Student: What is the target, and where does the nanobody sit on it?

Tutor: It is a homolog of the co-chaperone HscB from Sutterellaceae. The site is mostly helical, with hydrophobic side chains alongside charged and polar ones.

Student: Here is the target: MAQNAFTLLSLPAVFALSEDKVEEAWRRAIALVHPDKFASRPAAERRVAEQWAGRINEARDALIDPVSRATLLLQNAGVDVGRETDTRMPGDFLMQQMMWREALEDADGDTDKIERLTTEVQASRDELIAQLTRLIDVEHDFDGARSQVRRLMFIEKLLKEIHRAGSTAAAL

And the starting nanobody, numbered sequentially rather than by an antibody scheme: QVQLQESGGGLVQAGGSLRLSCVASGRTISDLSIVWFRQAPGKERKFVAAIWMGATFYAESVKGRFTISRDNAKNTVHLQMNSLKPEDTAVYYCHSLDFTSSPSYWGKGTQVTVSS

Predicted starting complex, target first:
């Protein structure tokens, strides 16, 4: 699965891949198995092409998201990131998460406060992305990258919660 | 014109192993989706495994026991078959599927017989 996703899209097995690059690779690959190309082909060949199309779509989904992408890279190196439902965090990061979630609650739909919180959490996300790029692509320190991937998981979840709160506030 | 030639079939006892090869000529195998099918006596041809662009997938009945691989230098695809069962008895066919243009091709098949 993990190695297959990169090779199937003809992408390097690196963390530093933009969404645009993944989307472009996906478009090239999916075009090869487009149903129009197989309309007159035997059923067995059409079924194989459909299976490849499904796997090409799965590869895009796995690589477009930085958490999924990093998780696959670490799996290739034998490092298990763990599940999102595992709530264990380093103490300093746990405190930071609690502070951000309290700030979101205290914002109480105030769009200016929500926007400032988004900016702060996004800056932390950008730092994690830069750290993961170094750890995975330059240093090949996959054990060291594990905790940073987990931090990114929690930050991505928080950003979704902040986005939902902002969308509800703007509607009112 | 693509030509595919299978080899490596034979008679083996249950639990044994065989390694099938599919050698392509006329085209570079790295650009092709190579698919193994098998056909048991009186049955229709069934999908076994496929490889394309370094990615693979398998029929559920062979997953964990069979491994498909490609040797680009020899223009060859292999099917490593381990933990063979009598149910694996069939003629195994190599099939090339070119997603970019040309017609597909079938090999002539190689017999695999697994005795209990």
């Amino acid at each position: 699965m993990a190695q297959n996703a990169f090779t199937l899209l003809s992408l390097p097995a690196v963390f530093a891949l933009s969404e645009d690059k993944v989307e472009e690779a996906w478009r090239r690959a999916i075009a090869l198995v487009h149903p129009d190309k197989f309309a007159s082909r035997p059923a067995a060949e059409r079924r194989v092409a459909e299976q490849w199309a499904g796997r090409i779509n799965e590869a895009r989904d796995a690589l477009i998201d930085p958490v999924s992408r990093a998780t696959l890279l670490l799996q290739n190196a034998g490092v298990d990131v763990g599940r999102e439902t595992d709530t264990r965090m380093p103490g300093d990061f746990l405190m930071q998460q609690m502070m951000w979630r309290e700030a979101l609650e205290d914002a109480d739909g105030d769009t200016d406060k929500i926007e400032r919180l988004t900016t702060e959490v996004q800056a932390s996300r950008d730092e994690l992305i830069a750290q993961l790029t170094r750890l995975i692509d330059v240093e090949h320190d996959f054990d060291g990258a594990r905790s940073q991937v987990r931090r990114l998981m929690f930050i991505e979840k928080l950003l979704k919660e902040i986005h939902r709160a902002g969308s509800t506030a703007a509607a009112l | 014109q693509v030509q595919l030639q299978e080899s490596g079939g034979g008679l083996v006892q249950a639990g044994g192993s065989l390694r099938l090869s599919c050698v392509a000529s006329g085209r570079t195998i790295s650009d092709l989706s190579i698919v193994w099918f098998r056909q048991a006596p009186g049955k229709e041809r069934k999908f076994v495994a496929a490889i394309w662009m370094g990615a693979t997938f398998y029929a559920e009945s062979v997953k964990g026991r069979f491994t498909i691989s490609r040797d680009n230098a020899k223009n060859t695809v292999h099917l490593q078959m381990n933990s063979l069962k009598p149910e694996d008895t069939a003629v195994y066919y190599c099939h090339s599927l070119d997603f970019t243009s040309s017609p597909s091709y079938w090999g002539k098949g190689t017999q695999v017989t697994v005795s209990s």

Tutor: Note that each chain has a W52. Every structure we discuss, and every gain, loss or tie, is computed rather than measured.

Student: Round one makes the binder replacement M53→Y, in CDR2. What happens?

Tutor: The modelled interface deteriorates sharply. M53 lies against target L8 and hydrogen-bonds through its backbone to target T7. With tyrosine there is no reliable pose, perhaps because a rigid ring cannot fit where flexible methionine does.

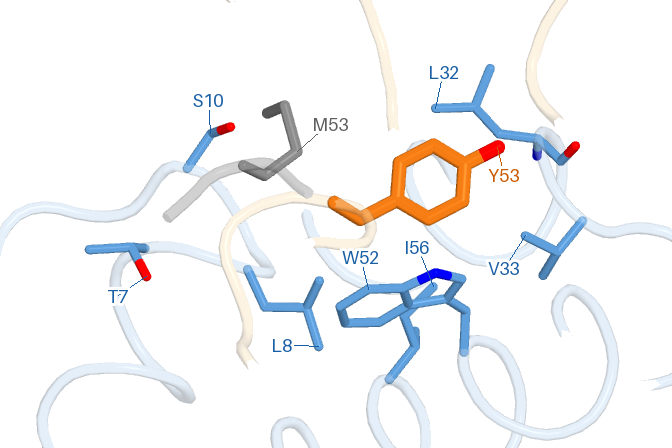
M53→Y overlaid on the earlier pose near target T7 and L8, with the old side chain gray, the new one orange and target residues blue. Dashes in these pictures mark polar contacts in a single prediction; the text follows the consensus of the predictions, so the two can differ.

Student: What about W52→V in CDR2?

Tutor: It is predicted to be strongly deleterious. The binder's tryptophan spans target L8, L32, V33, W52 and I56. The valine variant cannot be placed confidently, and so short a side chain probably leaves this hydrophobic patch unfilled.

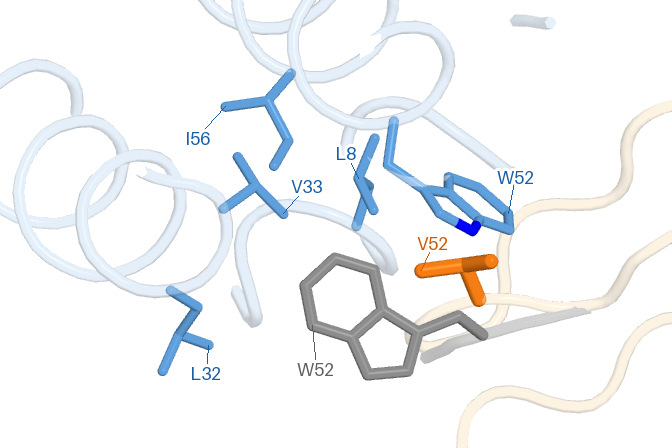
W52→V overlaid on the earlier pose, among target L8, L32, V33, W52 and I56.

Student: And S33→F in CDR1?

Tutor: The modelled interface deteriorates badly. Serine hydrogen-bonds to target W52, whereas phenylalanine's side chain cannot, and it adds bulk. Either could explain why no dependable pose emerges.

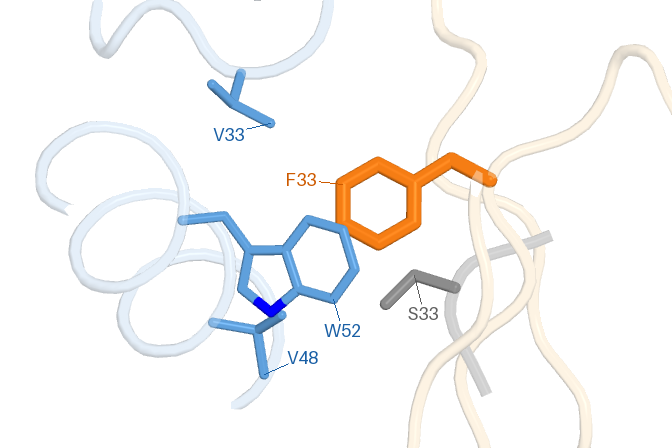
S33→F beside target V33, V48 and W52.

Student: How does A55→M in CDR2 fare?

Tutor: It is predicted to be deleterious. Alanine nestles against target N4, L8 and W52. With methionine the pose becomes uncertain, so the long chain may suit that corner poorly.

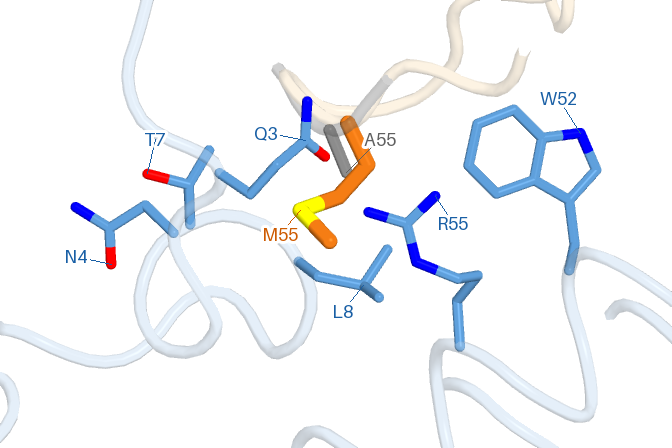
A55→M near target N4, L8, W52 and R55.

Student: And A55→L?

Tutor: Here the modelled interface deteriorates steeply, without a trustworthy pose. Leucine is hydrophobic like the alanine it replaces, so hydrophobicity alone seems insufficient beside target L8 and W52.

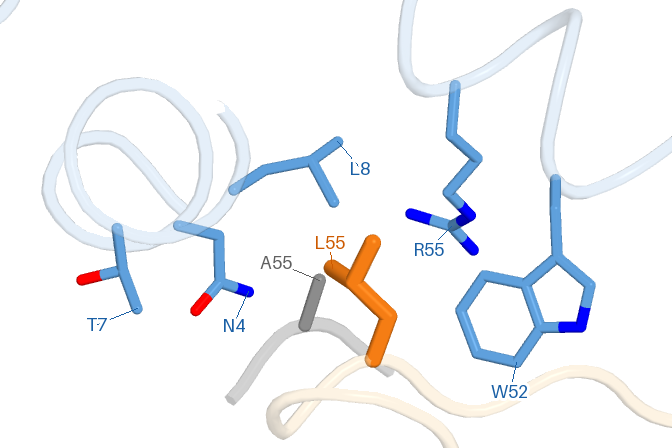
A55→L near target N4, L8, W52 and R55.

Student: Next comes S33→N + M53→R + A55→G.

Tutor: Together they are predicted to be highly deleterious, and the pose is unresolved. Arginine brings charge to a position beside target L8, and glycine removes alanine's packing methyl, but this round cannot apportion blame among the three.

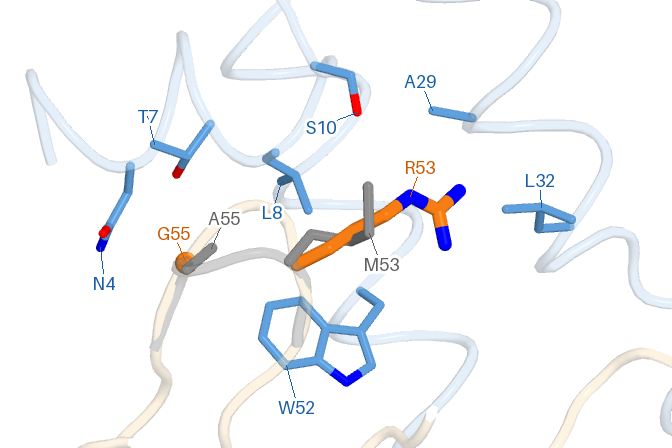
M53→R and A55→G overlaid on the earlier pose, near target N4, T7, L8 and W52.

Student: What does T100→E in CDR3 do?

Tutor: It is predicted to be neutral. Both residues only graze target L32, so the new charge probably stays at the interface's edge. The starting sequence remains the working design.

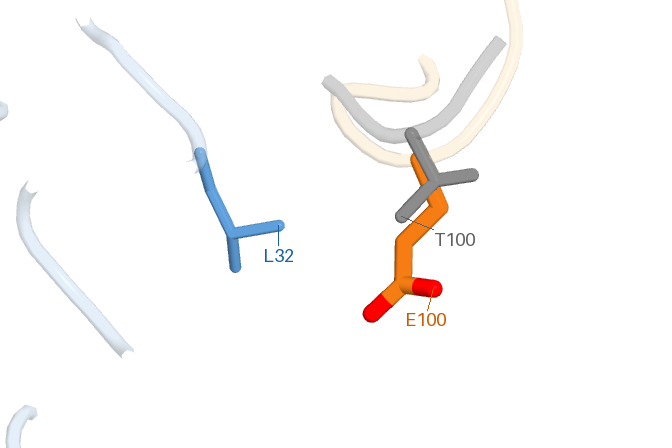
T100→E beside target L32.

Student: Now S33→N + F57→V + P103→K, spread over the three CDRs?

Tutor: The modelled interface improves, and this becomes the working design. N33 keeps the hydrogen bond to target W52 and also packs against it. V57 meets target Q51, W52 and R55, as phenylalanine did, while neither residue at 103 makes lasting contact. Elsewhere, binder F37 gains target V48, and binder L97 trades V48 for target F38. Asparagine's added packing may help, but no replacement is isolated.

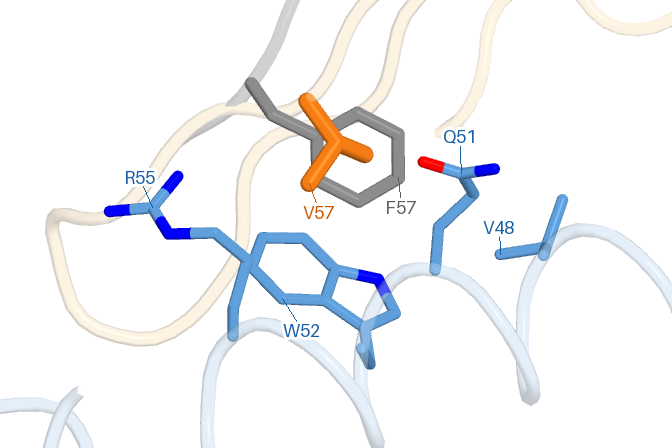
F57→V facing target V48, Q51, W52 and R55.

Student: What about L97→I + F99→L + T100→G, all in CDR3?

Tutor: The set is predicted to be deleterious and is dropped. I97 keeps target F38 and adds E45 and V48, while G100 only brushes the target. L99 touches target L32, V33 and F38, but lacks phenylalanine's contact with target W52 and its backbone hydrogen bond to K37. Those losses may outweigh the gains, though the effects are entangled.

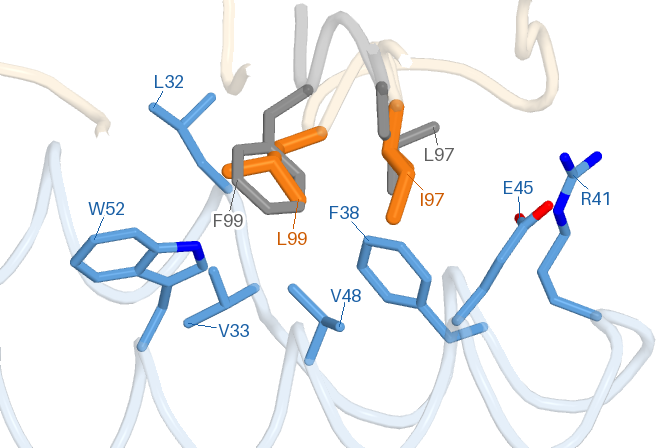
L97→I and F99→L among target V33, F38, E45, V48 and W52.

Student: And A55→G alone?

Tutor: The modelled interface deteriorates severely, leaving no credible pose. Glycine gives up the methyl that meets target N4, L8 and W52, and may also loosen the loop.

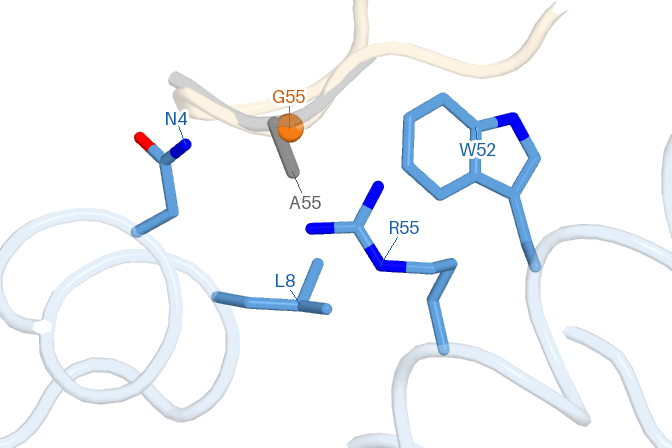
A55→G overlaid on the earlier pose, near target N4, L8 and W52.

Student: Then A55→I?

Tutor: That is predicted to be neutral, so alanine stays. Isoleucine keeps alanine's contacts and adds target T7, but hydrogen bonds from binder M53 to target T7 and binder H95 to target E45 disappear. Size alone cannot explain this position. Side-chain shape may matter, although leucine and methionine were tried in an earlier background.

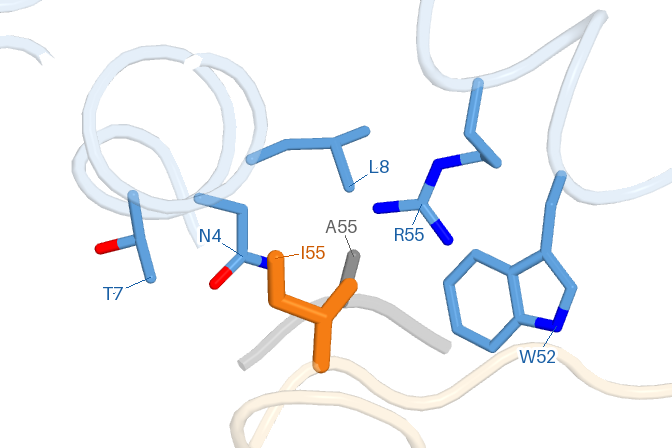
A55→I near target N4, T7, L8 and W52.

Student: What happens with the binder's W52→Y?

Tutor: The modelled interface improves, and tyrosine joins the working design. It retains target L8 and W52 but gives up L32 and V33, and binder F37 loses target V48. These contacts do not explain the gain. Given the valine result, an aromatic ring seems useful, but it need not be the largest.

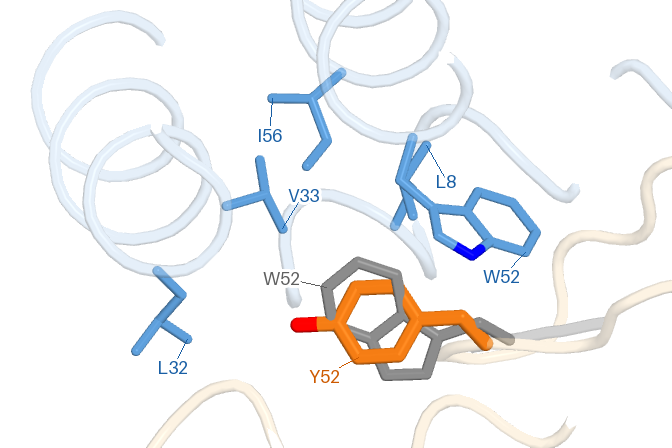
W52→Y among target L8, L32, V33 and W52.

Student: How does A55→G fare with Y52 in place?

Tutor: It is again predicted to be strongly deleterious, with no settled pose. Alanine's packing near target L8, or its restraint on the loop, apparently matters with either ring at binder position 52.

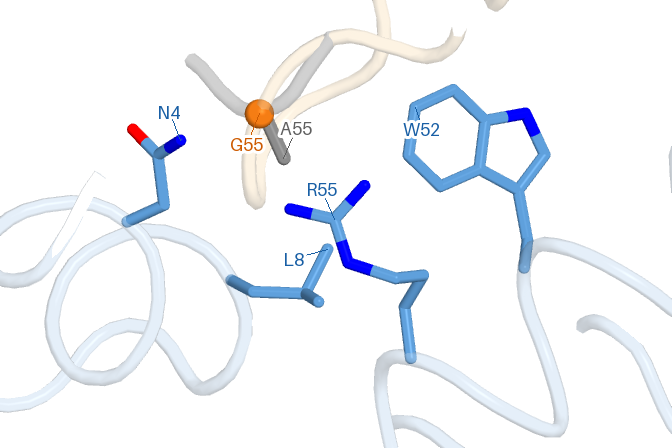
A55→G overlaid on the earlier pose, beside target N4, L8 and W52.

Student: And Y52→G + L97→I + S102→T?

Tutor: The modelled interface deteriorates drastically, and the binder cannot be reliably placed. Beforehand, Y52 rests on target L8 and W52, L97 meets target F38, and S102 skims target K37, F38 and R41. Losing the ring is a plausible cause, but the two CDR3 replacements could contribute.

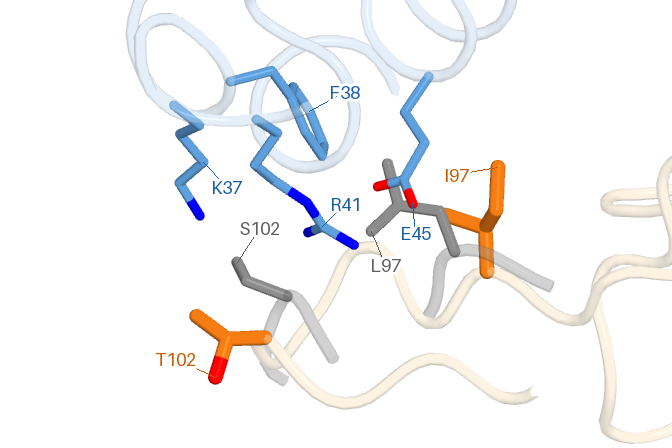
L97→I and S102→T near target K37, F38, R41 and E45.

Student: What about V57→F in CDR2?

Tutor: It is predicted to be beneficial and is kept. In the working design, valine touches only target W52. Phenylalanine also reaches target V48, Q51 and R55, and this broader coverage probably outweighs a lost backbone hydrogen bond from binder T56 to R55. Since this restores the starting residue, round eight's gain may have come from N33 or K103, although position 52 has changed in between.

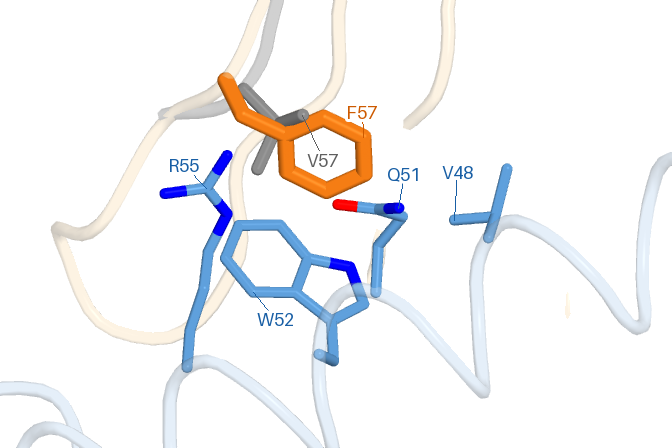
V57→F facing target V48, Q51, W52 and R55.

Student: Which design comes out best overall?

Tutor: This last one, carrying S33→N + W52→Y + P103→K. Its modelled interface is confident and greatly improved over the start.

Its sequence is: QVQLQESGGGLVQAGGSLRLSCVASGRTISDLNIVWFRQAPGKERKFVAAIYMGATFYAESVKGRFTISRDNAKNTVHLQMNSLKPEDTAVYYCHSLDFTSSKSYWGKGTQVTVSS

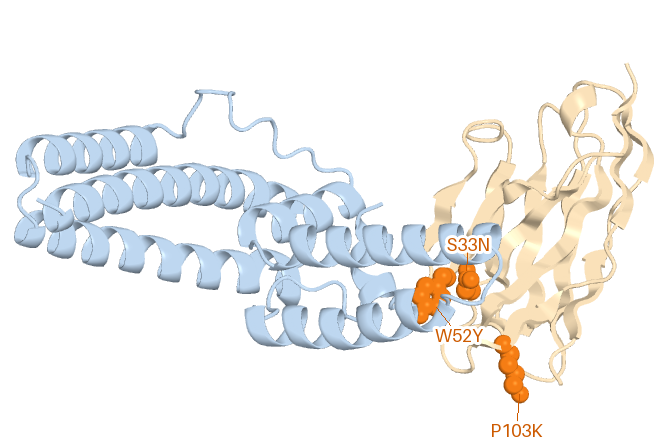
The final complex, with the target pale blue, the binder pale orange and side chains that differ from the start as orange spheres.

Student: So what does this target want from a binder?

Tutor: The predictions favor surrounding target W52 and the hydrophobic surface beside it. On the binder, that means aromatic rings at 52, preferably tyrosine, and at 57, plus a compact hydrogen-bonding residue such as asparagine at 33. Methionine at 53 and alanine at 55 cover target L8, with isoleucine tolerated at 55.

In CDR3, binder F99 spans target L32, V33, F38, A49 and W52, and L97 meets target F38 and R41, though neither was changed alone. Binder S104 supplies hydrogen bonds to target R41 and E45, while position 100 accepts glutamate.

The predictions argue against phenylalanine at binder position 33, valine at 52, tyrosine at 53, and glycine, leucine or methionine at 55.